Client: Which surface does this nanobody cover? The target is a TipAS antibiotic-recognition domain-containing protein from Planctomycetia.

Target sequence: MNDAEIIPRSYQKWRECITVRCGFPLTRSFVTARLEELRNPKHPKTSEFAQKYGSEYLQQVISWFEQAERSAS

Starting nanobody: QVQLVESGGGLVQAGGSLRLSCAASGFTEIINVMYWYRQAPGKEREWVAAISLGDGSTRYADSVKGRFTISRDNAKNTVYLQMNSLKPEDTAVYYCNVYVLRSTGMIYEYWGQGTQVTVSA

Co-folded model of the target and the binder:
């Protein structure tokens, strides 16, 4: 009944949603796999994301995954 | 179609026990953590317990530690909340909750309809 999309507005909230709420660690391998997919405009899931939520939000999510990748140093 | 269905609520006397169930169905994505929340009349919804479906680790709110136990049956995509030594202040609607990371990168929150637990003095 009460199903809703969660649209984080900051890196901190986004990271919390994934690691705590969803329960996925942001390991290097997880981040790398997601970035490879999101950066591919020919991937059906990436184009669907951009069509539904806009290319600006797609780039925002990409930048958050890139920030997570750098923090894994 | 995605559903979370709670069951097992009812009326019980103080000191008694109840076992709640939450069954998840229709999800194509992996659910890694399942949560129990409760909401008493006139109060805000509060977190009660959580379980990781991957490694089985559990967490509890201080108000229920030692009395409530969360457990899982991954084959059935079901979690349970065993509630012992119940007190009138445990009276609430109990809700199951999950967060799902879709393959599109979006995050969704799902709630069940709730099950009523009433503890009489």
């Amino acid at each position: 009944m009460n199903d809703a999309e969660i649209i984080p507005r900051s890196y901190q909230k986004w990271r919390e949603c994934i690691t705590v709420r969803c329960g996925f660690p942001l390991t290097r391998s997880f981040v790398t796999a997601r970035l490879e997919e999101l950066r591919n405009p020919k991937h059906p899931k990436t184009s669907e994301f951009a069509q539904k939520y806009g290319s600006e939000y797609l780039q925002q999510v990409i930048s958050w995954f890139e920030q997570a990748e750098r923090s894994a140093s | 179609q995605v559903q979370l269905v709670e069951s097992g609520g009812g009326l019980v006397q103080a000191g008694g026990s109840l076992r709640l169930s939450c069954a998840a169905s229709g999800f194509t994505e992996i659910i890694n953590v399942m949560y129990w929340y409760r909401q008493a009349p006139g109060k805000e919804r509060e977190w009660v317990a959580a379980i990781s479906l991957g490694d089985g680790s559990t967490r509890y709110a201080d108000s229920v530690k030692g009395r409530f136990t969360i457990s899982r049956d991954n084959a059935k995509n079901t979690v349970y909340l065993q509630m012992n030594s119940l007190k009138p202040e445990d009276t609430a609607v109990y809700y199951c909750n999950v967060y799902v990371l879709r393959s599109t990168g979006m995050i969704y929150e799902y709630w069940g309809q709730g099950t009523q637990v009433t503890v009489s003095a």

Consultant: It covers several helices, adjoining loops and the target's N-terminal stretch. Structures and binding changes alike are computed, not measured. Numbering runs sequentially along each chain, without an antibody scheme.

Client: Is changing the binder's tyrosine 35 to tryptophan, in CDR1, a gain, a loss or neutral for binding?

Consultant: A predicted gain. The starting design has no reliable pose, whereas Trp35 settles against the target's Val20 and Arg21. Its broader ring may supply an anchor. This becomes the current lead.

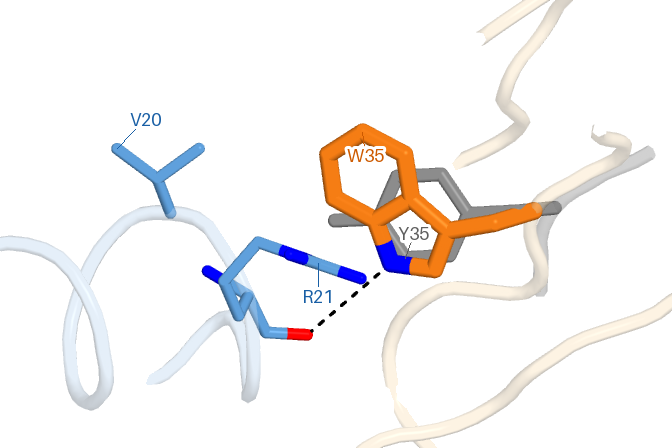
Tyrosine 35 to tryptophan beside Val20 and Arg21, with the old side chain gray, the new one orange and target residues blue. Here and below, any dashes link polar atoms that lie close in one sampled model; the description keeps to bonds found in a majority of the models.

Client: Is asparagine 32 to tryptophan, also in CDR1, a downgrade from the current lead?

Consultant: Yes, a predicted downgrade. Both residues lie against the target's Gly23 and Phe24, but tryptophan loses asparagine's hydrogen bond to the Gly23 backbone. New contacts elsewhere with target Met1 apparently cannot compensate. Asn32 stays.

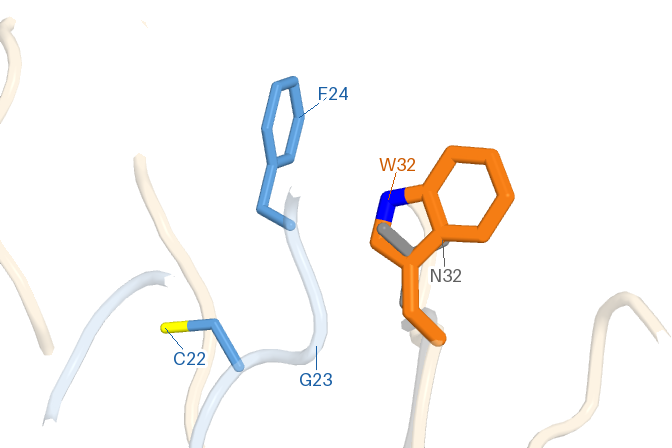
Asparagine 32 to tryptophan near the target's Cys22, Gly23 and Phe24.

Client: Does leucine 101 to isoleucine, in CDR3, improve affinity?

Consultant: No, predicted affinity drops. Isoleucine keeps the target's Ile18 and Phe24 but trades Phe30 for Cys22. Branching closer to the backbone may suit this hydrophobic patch less well, so Leu101 remains.

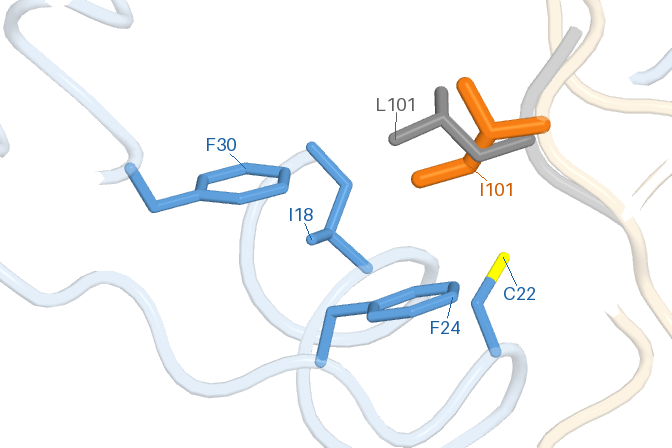
Leucine 101 to isoleucine among the target's Ile18, Cys22, Phe24 and Phe30.

Client: What is the verdict on tyrosine 110 to histidine, in CDR3?

Consultant: Neutral; modelled binding is flat. Histidine rests on the target's Asp3, as tyrosine does, and adds a hydrogen bond to it. That bond may merely replace one with water. The current lead keeps Tyr110.

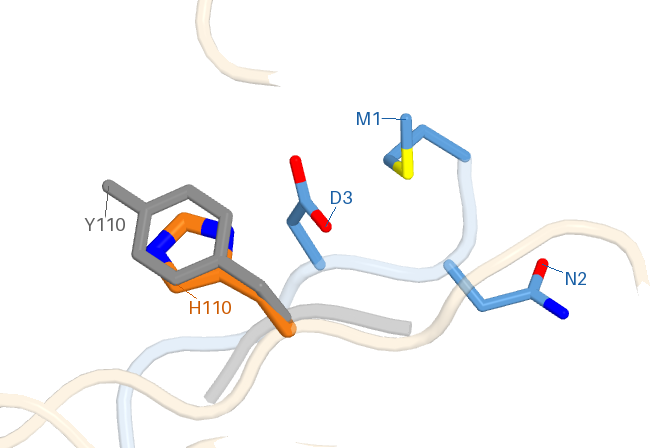
Tyrosine 110 to histidine beside the target's Met1, Asn2 and Asp3.

Client: How does tyrosine 99 to methionine, in CDR3, fare?

Consultant: It fares better in the prediction and joins the current lead. Methionine gives up the target's Ile6 but retains Cys17, Arg21 and Cys22. Binder Asn32 gains a hydrogen bond to the Cys22 backbone, and binder Glu109 a salt bridge to Arg21. Meanwhile, binder Tyr37 and Tyr108 lose hydrogen bonds to Arg21 and Lys52, respectively. A slimmer, flexible hydrophobic chain probably lets its neighbours seat better.

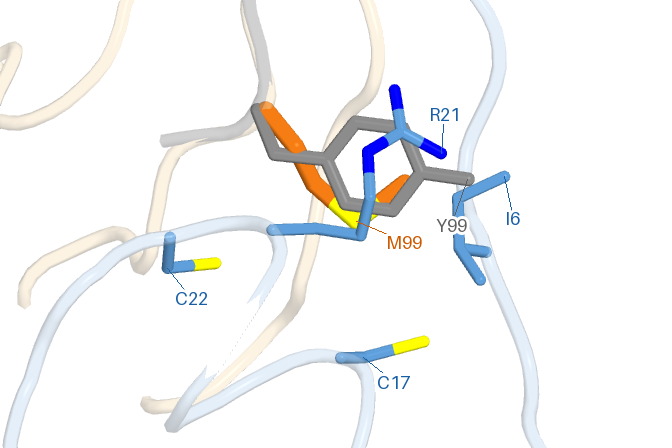
Tyrosine 99 to methionine near the target's Ile6, Cys17, Arg21 and Cys22.

Client: How would you label methionine 99 to lysine?

Consultant: A large predicted loss. Methionine nestles against the target's Cys17, Arg21 and Cys22, while the lysine design has no dependable pose. A positive charge beside Arg21, in largely nonpolar surroundings, is the likely problem. Met99 stays.

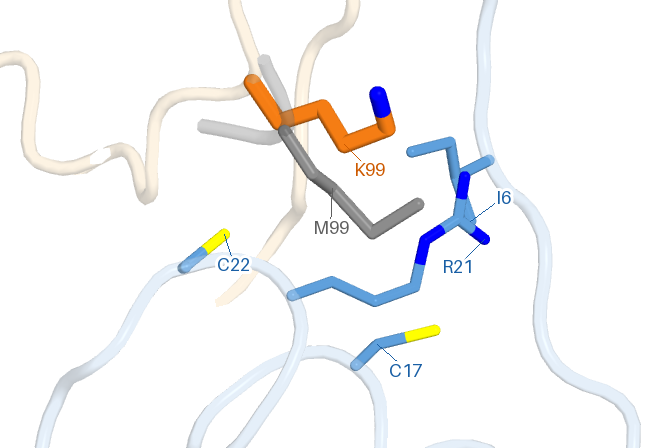
Methionine 99 to lysine with the target's Ile6, Cys17, Arg21 and Cys22.

Client: Should asparagine 97 to glycine, in CDR3, count as a downgrade?

Consultant: Yes, a severe one in the model. Asparagine hydrogen-bonds to the target's Arg21, and with glycine the binder cannot be placed confidently. Losing that bond and loosening the loop's base could both contribute. Asn97 is retained.

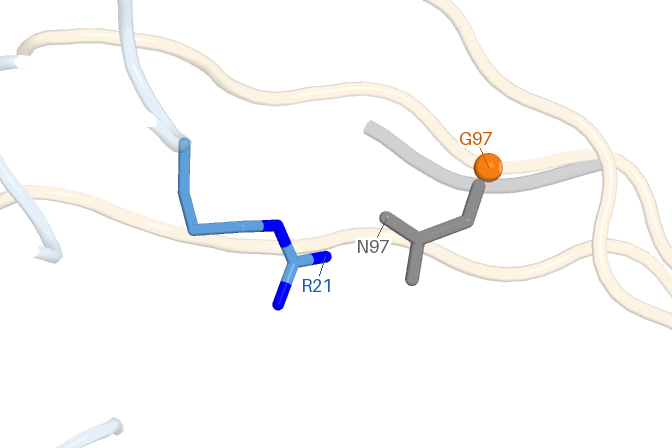
Asparagine 97 to glycine, overlaid on the earlier pose beside the target's Arg21.

Client: Does glutamate 109 to leucine, in CDR3, raise affinity?

Consultant: No, predicted affinity falls sharply. Glutamate pairs its backbone with the target's Ala4, touches Ile6 and forms the salt bridge to Arg21. Leucine leaves no convincing pose. It could in principle make the backbone bond, so the missing charge is the likelier cause. Glu109 stays.

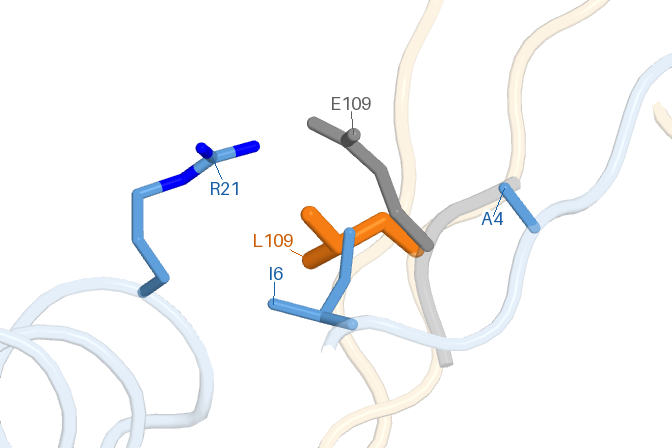
Glutamate 109 to leucine, overlaid on the earlier pose with the target's Ala4, Ile6 and Arg21.

Client: What verdict goes to tyrosine 108 to phenylalanine, in CDR3?

Consultant: Neutral, with computed binding about level. Removing the hydroxyl costs hydrogen bonds to the target's Glu5 and Tyr53, and contact with Ala4 goes too. The ring still lies on Glu5, which may be enough. The current lead is unchanged.

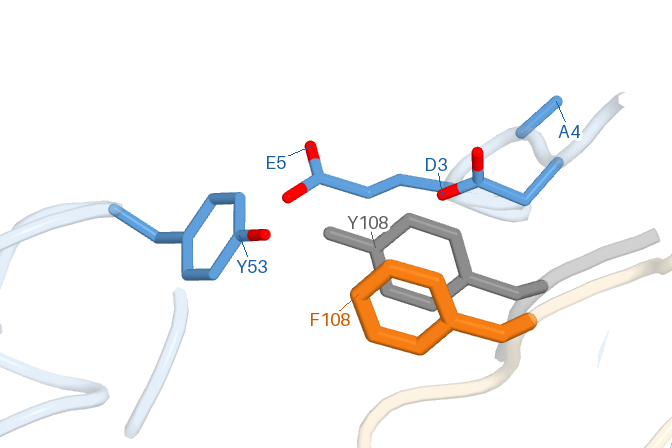
Tyrosine 108 to phenylalanine near the target's Asp3, Ala4, Glu5 and Tyr53.

Client: How does valine 33 to isoleucine, in CDR1, compare with the current lead?

Consultant: It is predicted to fare about equally. Valine only grazes the target from Val20 to Gly23, while isoleucine reaches Gly23 more fully. That probably buries too little extra surface to matter. Val33 remains.

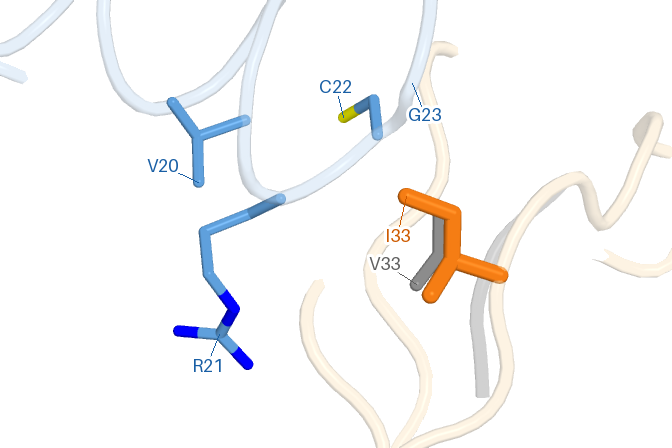
Valine 33 to isoleucine beside the target's Val20, Arg21, Cys22 and Gly23.

Client: Gain, loss or neutral for glycine 105 to alanine, in CDR3?

Consultant: A modelled gain, so it enters the current lead. Glycine hardly reaches the target's Arg34 and Phe49, whereas alanine's methyl meets Leu38 and Phe49. Neighbouring binder Thr104 gains hydrogen bonds to the target's Arg34 and Glu37, although contacts with Ile18, Tyr53 and Tyr57 are lost elsewhere. The methyl plausibly fills a small hollow and steadies the loop.

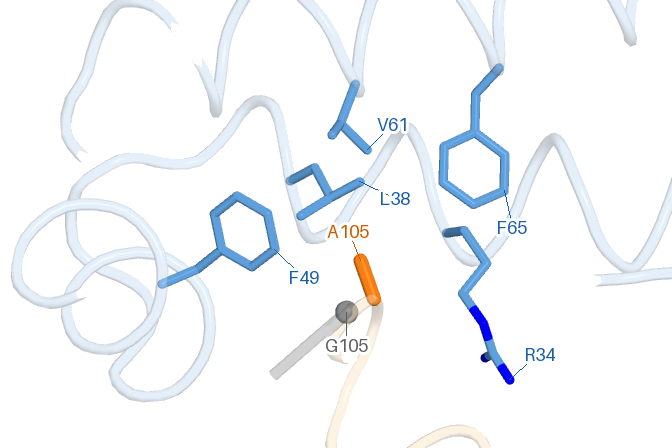
Glycine 105 to alanine among the target's Arg34, Leu38, Phe49, Val61 and Phe65.

Client: Is leucine 101 to glycine a step down?

Consultant: Yes, a big predicted step down. Leucine presses on the target's Phe24, while glycine merely brushes it and Cys22. Binder Asn32 and Thr104 also lose hydrogen bonds to Gly23 and Arg34, respectively. Together with the isoleucine result, this suggests that both bulk and shape matter here. Leu101 stays.

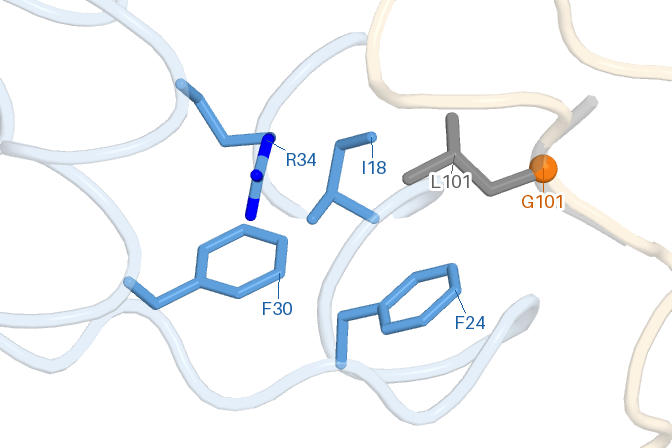
Leucine 101 to glycine near the target's Ile18, Phe24, Phe30 and Arg34.

Client: Does affinity improve with isoleucine 107 to threonine, in CDR3?

Consultant: No, it is expected to drop steeply. Threonine preserves the backbone bond to the target's Ile6 and contact with Cys17, and picks up Cys22. However, it loses isoleucine's packing against Ile6, Pro8 and Ile18, and neighbouring contacts shift. A smaller, polar side chain seems ill suited to this greasy site. Ile107 is kept.

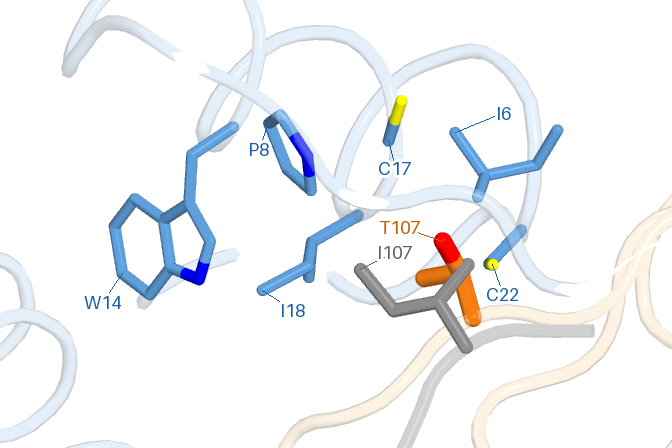
Isoleucine 107 to threonine among the target's Ile6, Pro8, Trp14, Cys17, Ile18 and Cys22.

Client: What is your verdict on serine 103 to leucine, in CDR3?

Consultant: Favourable; predicted binding goes up, and this becomes the current lead. Serine scarcely meets the target's Lys45 and Glu48, but leucine lies against them and Phe49. The carbon stretches of those charged side chains probably offer it a nonpolar surface. Binder Leu101 gains Ile18 and Cys22, Ala105 swaps Phe49 for Phe65, and binder Met106 leaves Glu48 and Lys52.

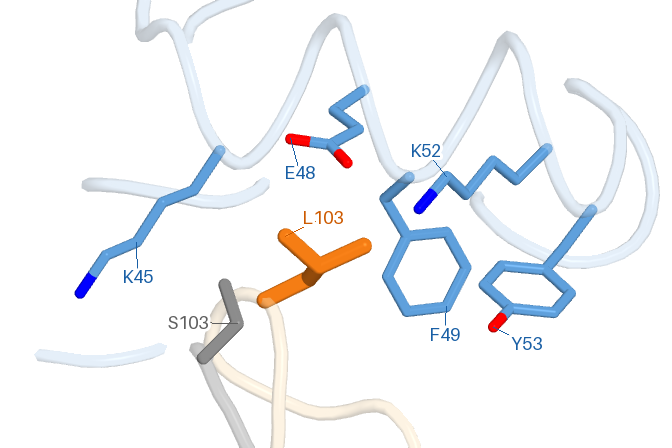
Serine 103 to leucine beside the target's Lys45, Glu48, Phe49, Lys52 and Tyr53.

Client: How does glutamate 109 to leucine fare on this current lead?

Consultant: Far worse in the prediction, as before. Glutamate still engages the target's Ala4, Ile6 and Arg21, and leucine again leaves the pose uncertain. The added packing elsewhere apparently cannot replace the salt bridge. Glu109 remains.

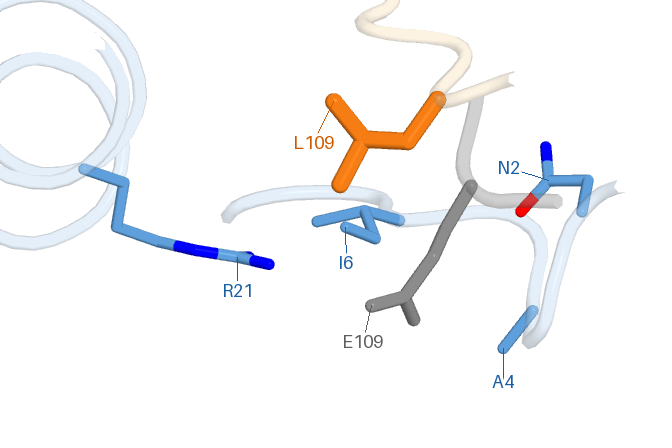
Glutamate 109 to leucine, overlaid on the earlier pose with the target's Asn2, Ala4, Ile6 and Arg21.

Client: What label fits tyrosine 110 to phenylalanine?

Consultant: Neutral, as modelled. Phenylalanine keeps contact with the target's Asp3 and lets go of Met1. With histidine also tolerated, the choice of ring seems to matter little here. Tyr110 stays.

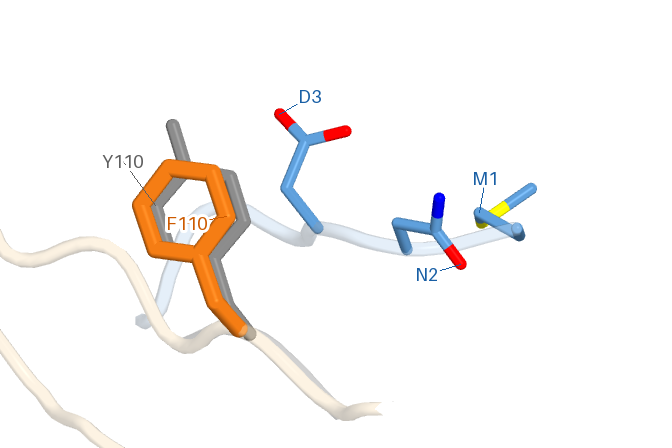
Tyrosine 110 to phenylalanine beside the target's Met1, Asn2 and Asp3.

Client: Which design is best overall?

Consultant: The one combining tyrosine 35 to tryptophan, tyrosine 99 to methionine, glycine 105 to alanine and serine 103 to leucine. It has a confidently modelled interface and is predicted to bind far better than the start.

Final nanobody: QVQLVESGGGLVQAGGSLRLSCAASGFTEIINVMWWYRQAPGKEREWVAAISLGDGSTRYADSVKGRFTISRDNAKNTVYLQMNSLKPEDTAVYYCNVMVLRLTAMIYEYWGQGTQVTVSA

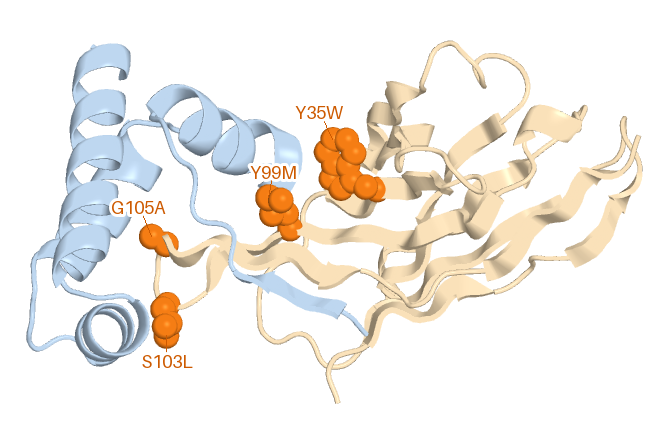
The whole final complex, with the target pale blue, the binder pale orange and side chains that differ from the start as orange spheres.

Client: What does this target want from a binder?

Consultant: The predictions favour surrounding the target's Arg21 with the binder's Trp35 and Met99 for packing, Asn97 for hydrogen bonding and Glu109 for charge pairing. They also favour CDR3 running backbone to backbone along the target's N-terminal strand, with Ile107 and Leu101 covering the hydrophobic surface around target Ile18 and Phe24. Binder Ala105 and Leu103 extend nonpolar contact to the helices bearing Leu38, Phe49 and Phe65, while Asn32 holds the backbone at Cys22 and Gly23.

Binder positions 33, 108 and 110 tolerate the conservative changes tried, without predicted benefit. The predictions argue against tryptophan at 32, a positive charge at 99, isoleucine or glycine at 101, a small polar residue at 107, and removing Arg21's partners at 97 or 109.